The target is an SCP2 sterol-binding domain-containing protein from unclassified Candidatus Dadabacteria.

Target sequence: MLKDRLHIGFSETAEEEWNLIREKIGNGIELPLPDSGRWFEATLDGDNIKIEGAKLNVRPIMINPPETITFEDFKKVVDIYPDILKGGVQMMSGKLELQKTMTNFKYIFMLIYSLV

Starting minibinder sequence: SDEFIDKLPYNEKARAYLFQLIKAFTAIELLKEDVAEAAKNKDKKKLKKYSSLLAKNIKKAKHVLKRLYEIAQNDADIEDVRKMQDEFEELLQ

Computed backbone of the complex, before any changes:
Amino acid sequence: MLKDRLHIGFSETAEEEWNLIREKIGNGIELPLPDSGRWFEATLDGDNIKIEGAKLNVRPIMINPPETITFEDFKKVVDIYPDILKGGVQMMSGKLELQKTMTNFKYIFMLIYSLV
Amino acid sequence: SDEFIDKLPYNEKARAYLFQLIKAFTAIELLKEDVAEAAKNKDKKKLKKYSSLLAKNIKKAKHVLKRLYEIAQNDADIEDVRKMQDEFEELLQ
Repeated sequence: MLKDRLHIGFSETAEEEWNLIREKIGNGIELPLPDSGRWFEATLDGDNIKIEGAKLNVRPIMINPPETITFEDFKKVVDIYPDILKGGVQMMSGKLELQKTMTNFKYIFMLIYSLV
Repeated sequence: SDEFIDKLPYNEKARAYLFQLIKAFTAIELLKEDVAEAAKNKDKKKLKKYSSLLAKNIKKAKHVLKRLYEIAQNDADIEDVRKMQDEFEELLQ
């Protein structure tokens, strides 16, 4: 089961969270998406993170071509996250709007939720 | 669980319910595809499994939205939860 990781996800900067996630990815990691039993793989790709369907799990998510997470993409998610804390419920719609308009949002969310 | 979340200060409580909502929405999106594929393949076992998980996540999303309405502190909070409700309804179509 996925854990509530709210305190762990509250780092001082987006750069600190990015570096922590990259360290935990290391040579590659496979993580689940919620409930559906689909898995993705995250690997380091230069300064970026590459997202593919999991290779070791029996039920990979189908991603074609591989998706790339840049620090800029990650920072958009993290910057809205602290603003939610400041605005309480008022700022929640920002995360849902971002989820709607950013195709790699769910992978960024699961990286934060699982690793930070 | 709601019992743990409800003990948190307001901002952390709202954040926890938001994370649960995002998780449920993501699951619903993916499970809708799983249900459709199982139906197309006439796979009764997978259809039953994925439909059950889909229903569970829909109930979870409804519960979390109710909790977000209950903890809303002002009209702006209520309006944000209304937008989340609208997105939920769109997701279910």

All structures and outcomes described here are a structural model's predictions and have not been verified by experiment.

## Mutant 1: Y10F and K56N

If Y10F and K56N were made in the starting binder, binding would probably be compromised. In the parent, Y10 on helix 2 rested against target G88 and V89 and hydrogen-bonded to the V89 backbone, while K56 on helix 3 only grazed target D35. Phenylalanine kept the ring but dropped the hydroxyl, and asparagine removed a positive charge near an acidic residue. Either could have mattered, but the mutant could not be placed reliably on the target. The starting design remained the parent.

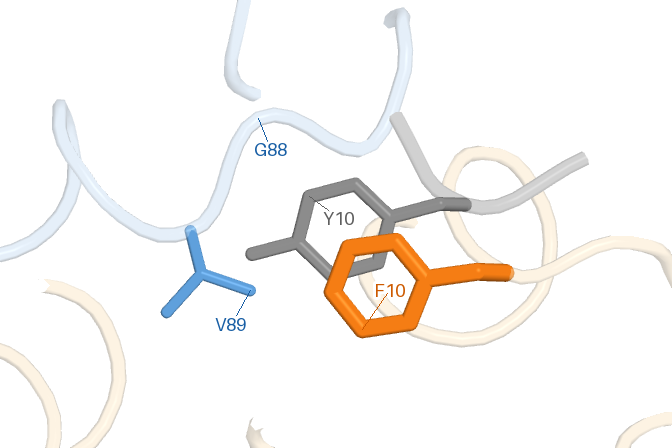
Y10F beside target G88 and V89, with the old side chain in gray, the new one in orange and target residues in blue. These views use one predicted model apiece and draw its polar contacts as dashes; the text goes by what most predictions agree on, which may be fewer bonds.

## Mutant 2: L53F and E87R

Given L53F and E87R, the model expected diminished binding. Binder L53 had brushed target D35, and E87 on helix 4 had lain against target L96, close to the like charge of E97. Arginine might have been expected to relieve that repulsion, while phenylalanine added bulk beside an aspartate. With no dependable structure for the mutant, the contacts left the loss unexplained.

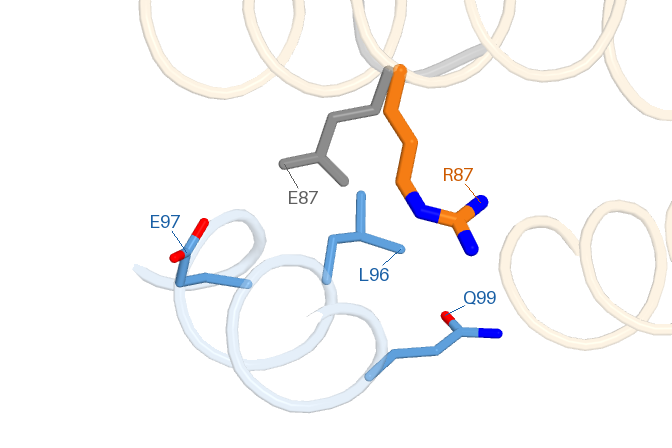
E87R overlaid on the parent's pose, with target L96, E97 and Q99.

## Mutant 3: N11Y and Y50D

The mutant with N11Y and Y50D was predicted to bind less tightly than the parent. Binder N11 had hydrogen-bonded to the backbone of target L85, and binder Y50 to target R59. A bulky ring at 11 may have disrupted the first bond, and aspartate at 50, although suitably charged, may have been too short to reach the arginine.

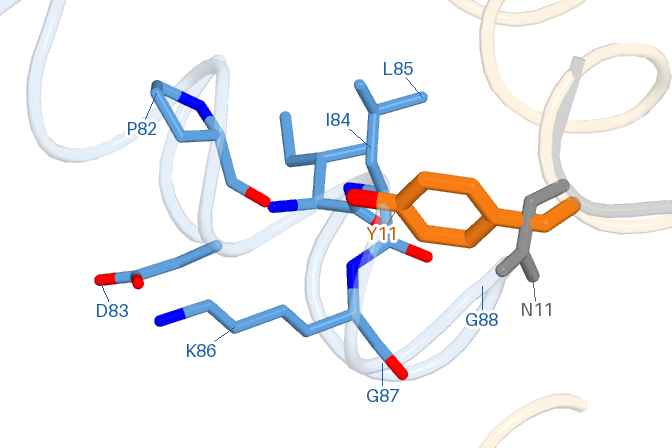
N11Y on the parent's pose, alongside target residues P82 through G88.

## Mutant 4: K23M and L30V

The model suggested that K23M with L30V left affinity lower than before. On helix 2, K23 had leaned on target P34, and L30 on target L33 and S36, all loop residues. Methionine kept a long chain without the charge, and valine shortened the reach toward the loop. Either might have loosened this patch.

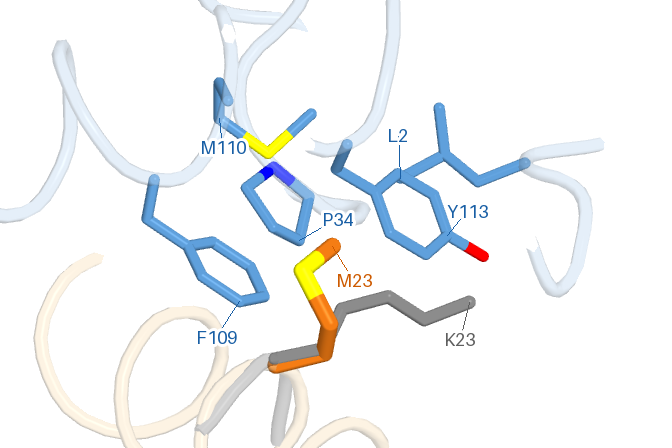
K23M on the parent's pose, near target P34, F109 and Y113.

## Mutant 5: L53F and A76Y

Here the binder carried L53F and A76Y, and was predicted to underperform the parent. Binder A76 had sat against target Q90, where a tyrosine may have been too large, while L53 had only skimmed target D35. This mutant shared L53F with mutant 2, but neither isolated its effect.

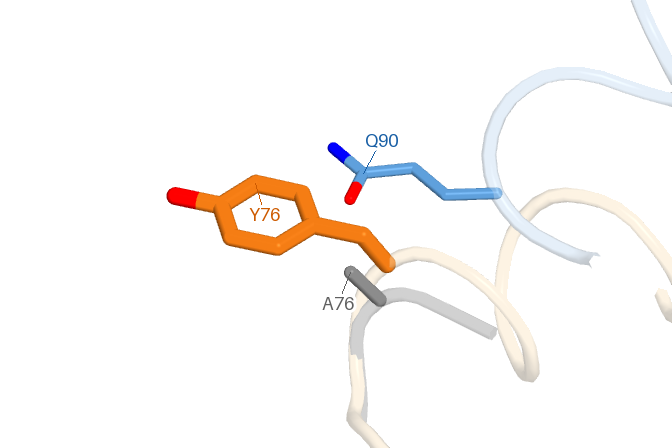
A76Y superimposed on the parent's pose, next to target Q90.

## Mutant 6: K23N and D77L

With K23N and D77L in place, predicted binding suffered. Binder K23 had contacted target P34, and binder D77 had contacted target V89. Asparagine offered the proline less hydrocarbon than lysine did. Leucine looked a reasonable partner for valine, but no trustworthy complex emerged to show how either mutation behaved.

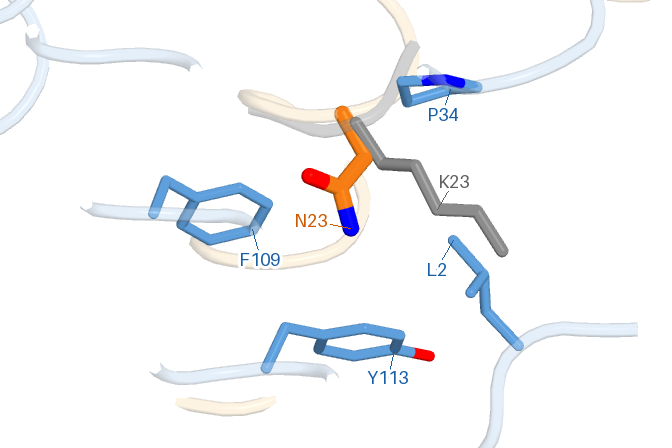
K23N on the parent's pose, with target L2, P34, F109 and Y113.

## Mutant 7: A14G

Given A14G alone, the model expected weaker binding. Binder A14 had made only glancing contact with target G88, V89 and M92. Glycine removed its methyl group and put a flexible residue inside helix 2, so the cost may have come from a less stable helix as well as from lost packing.

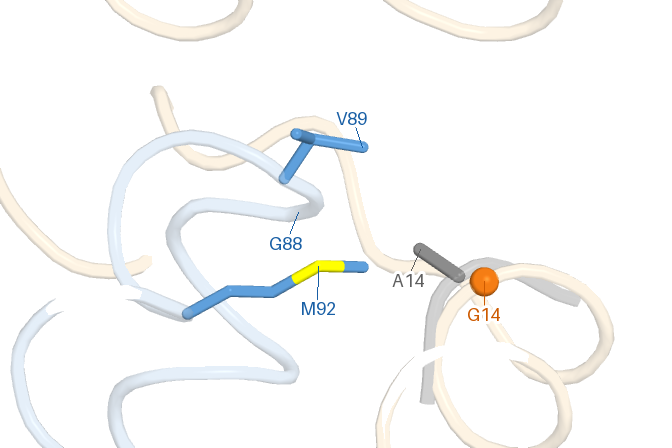
A14G on the parent's pose, facing target G88, V89 and M92.

## Mutant 8: L30K and E90T

Taken together, L30K and E90T gave a mutant expected to bind less tightly than the parent. Binder L30 had nestled against target L33 and S36, and E90 had formed a salt bridge with target K100. Lysine brought a positive charge near target R38 and R59, and neutral threonine could not keep the bridge. Both were plausible liabilities.

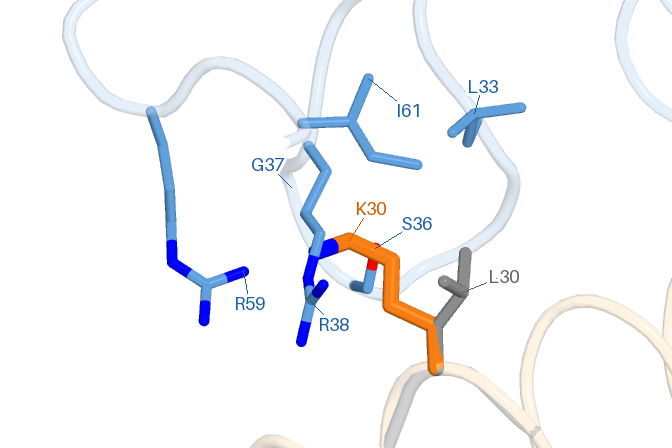
L30K on the parent's pose, among target L33, S36, R38 and R59.

## Mutant 9: R15F

The model suggested that R15F lowered affinity. Binder R15 had hydrogen-bonded to the backbone of target L6 and touched target L6, F10 and L85. Phenylalanine's side chain could not make that bond, and its rigid ring may have fitted poorly. Like all the preceding mutations, it was not carried forward.

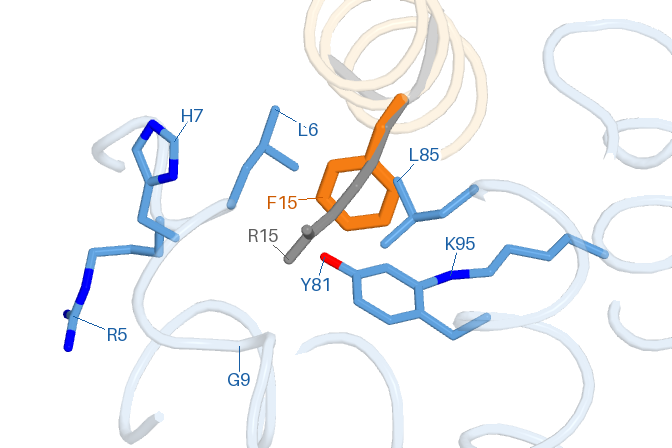
R15F on the parent's pose, near target L6, Y81 and L85.

## Mutant 10: R15V

This binder carried R15V and was predicted to outperform the parent by a wide margin. Valine gave up arginine's contacts with target L6, F10 and L85 and settled against Y81 and I84 on a target helix. Elsewhere, binder A14 gained packing against target V89, L18 reached target L96, and the I22 backbone hydrogen-bonded to target Q99, although F19 lost touch with target Y81.

Since phenylalanine had not helped, hydrophobicity alone seemed insufficient. A compact side chain probably let helix 2 seat more snugly. This mutant became the parent.

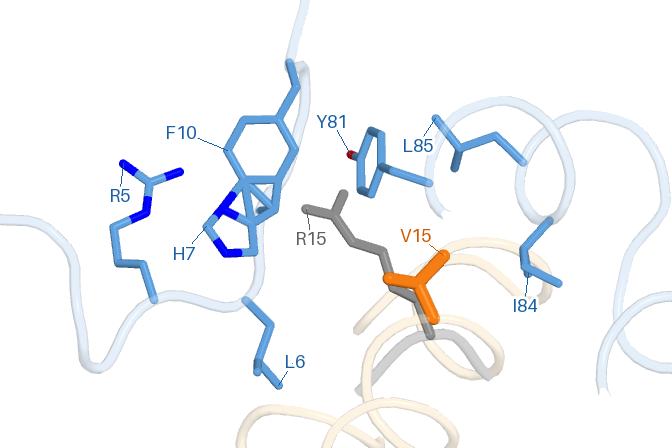
R15V with target L6, F10, Y81, I84 and L85.

## Mutant 11: D34E and Y50W

Adding D34E and Y50W to the new parent severely compromised predicted binding. Binder D34 had formed salt bridges with target R38 and R59, while Y50 had both lain against and hydrogen-bonded to that same R59. Glutamate kept the charge but added length, and tryptophan replaced the phenol with a larger ring system. The arginines may have required a particular geometry, though neither mutation could be singled out.

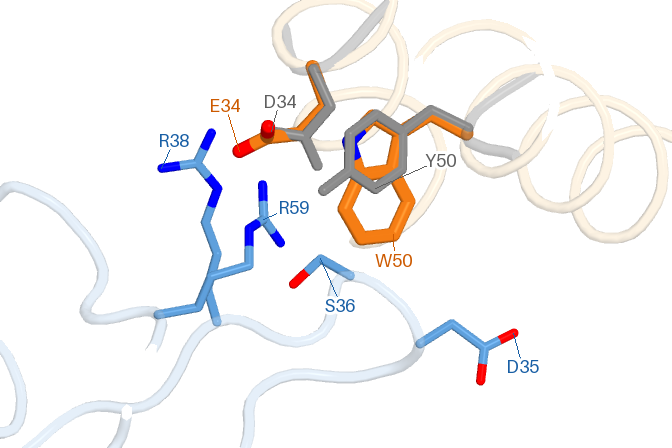
D34E and Y50W on the parent's pose, with target D35, S36, R38 and R59.

## Mutant 12: L30Y

Given L30Y, the model expected greatly diminished binding. Binder L30 had fitted against target L33 and S36, whereas the tyrosine mutant found no convincing placement, perhaps because the ring crowded the loop. A preference for a medium-sized aliphatic residue would also fit the valine and lysine results, although each of those included a second mutation.

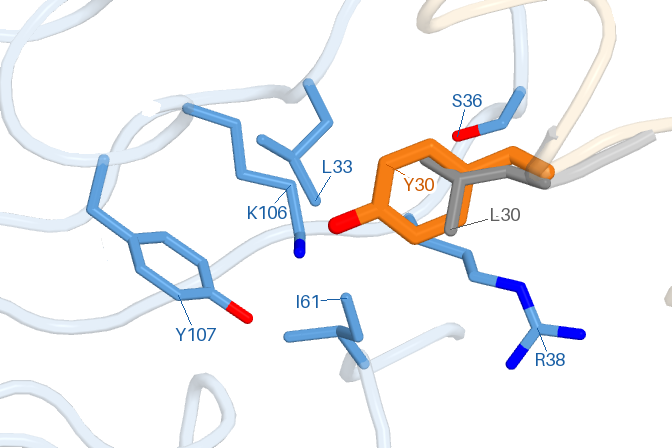
L30Y on the parent's pose, near target L33, S36, I61 and K106.

## Mutant 13: L8K and V15L

The mutant combining L8K and V15L was predicted to bind far less tightly than the parent. L8, in a binder loop, had lightly touched target L6, and V15 had rested on target Y81 and I84. Leucine may have been too large for valine's niche, but the new charge at position 8 could also have been responsible. The R15V design stayed the parent.

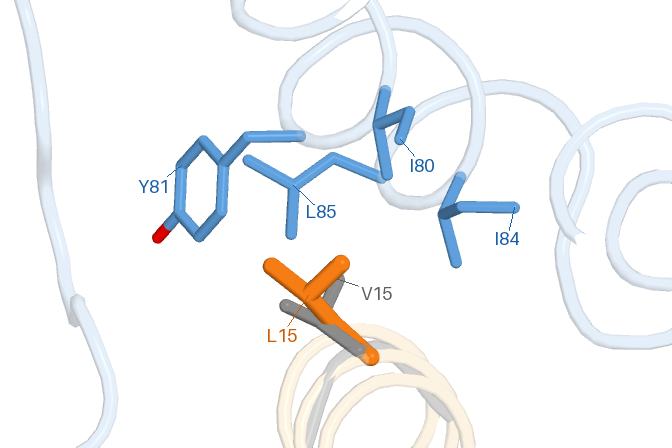
V15L on the parent's pose, beside target I80, Y81, I84 and L85.

## Mutant 14: L68T and D80S

The model suggested that L68T with D80S left affinity higher than before. On helix 3, T68 kept leucine's contact with target M92 and added target V89. On helix 4, S80 retained aspartate's packing against target Q90 and its hydrogen bonds to the side chain and backbone of target S93. It no longer packed against target V89, but bonded to that residue's backbone in place of M92's. Binder K56 lost a salt bridge with target D35.

Smaller, uncharged side chains may have suited this closely approached target helix, though the credit could not be divided. Both mutations joined R15V in the parent.

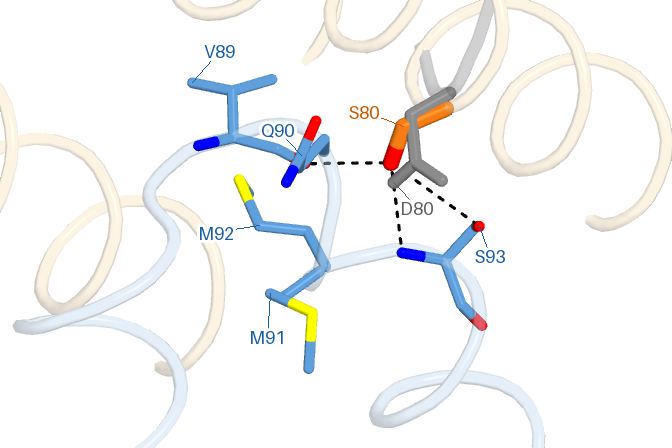
D80S alongside target residues V89 through S93.

## Mutant 15: D34T

If D34T were made, binding would probably be badly compromised, according to the model. Binder D34 had bridged target R38 and R59, but threonine held no stable contact, and the binder shifted. Its N11 hydrogen bond moved from the backbone of target L85 to that of G88, V15 left target Y81 and met F109, and F19 picked up target P34. Such distant changes suggested that the aspartate helped anchor the whole helix. The mutation was dropped.

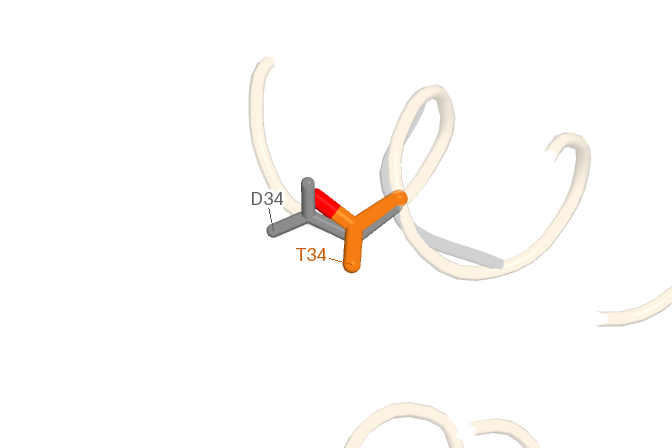
D34T with the parent laid onto the new pose, and no target residue close enough to be drawn.

## Mutant 16: F19A

Given F19A, the model expected much weaker binding. Alanine still touched target F109, as phenylalanine had, but offered far less surface. Binder T26 and A27 lost target P34, and the I22 backbone lost its bond to target Q99, while N11 gained contact with target K86. The ring probably helped hold the middle of helix 2 in position. The parent was kept.

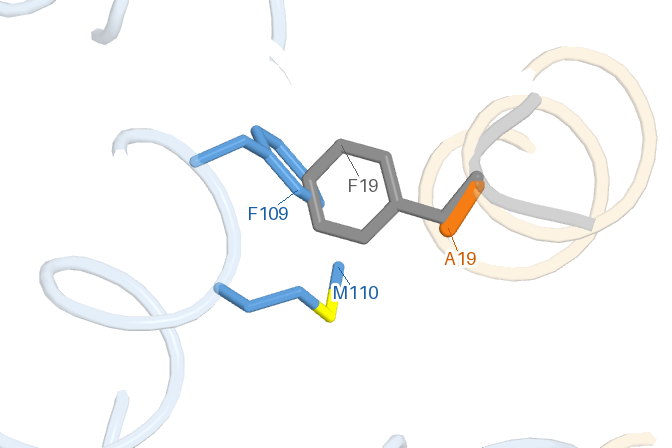
F19A with the parent laid onto the new pose, beside target F109 and M110.

## What this target wants from a binder

The best design carried R15V, L68T and D80S. It had a confidently modelled interface and was predicted to bind far better than the starting design.

Final sequence: SDEFIDKLPYNEKAVAYLFQLIKAFTAIELLKEDVAEAAKNKDKKKLKKYSSLLAKNIKKAKHVLKRTYEIAQNDADIESVRKMQDEFEELLQ

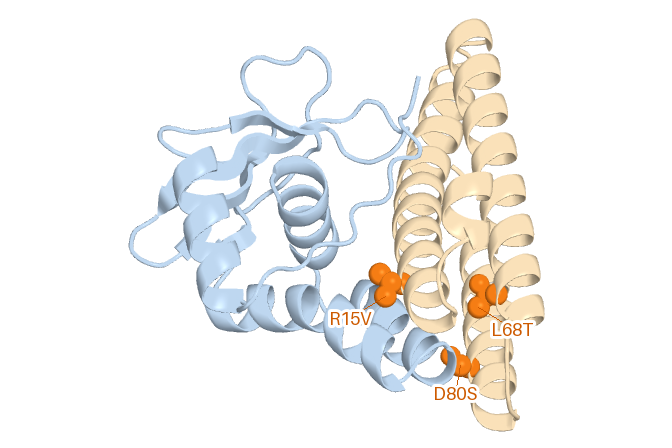
The final complex, with the target in pale blue, the binder in pale orange and the side chains from R15V, L68T and D80S as orange spheres.

The predictions favored an interface built along binder helix 2: a compact hydrophobic valine at 15 against target Y81 and I84, an aromatic ring at 19 against target F109, leucine at 30 against target L33 and S36, and aspartate at 34 paired with target R38 and R59. Facing target V89 through S93, they preferred alanine to glycine at binder position 14 and, as a pair, small hydroxyl-bearing residues at 68 and 80.

They disfavored long or bulky side chains at binder position 15, a ring at 30, trimming 19 to alanine and removing the charge at 34. Binder Y10, N11, K23, Y50 and E90 all made polar contacts in the final model and seemed worth keeping, though each was changed only alongside another mutation.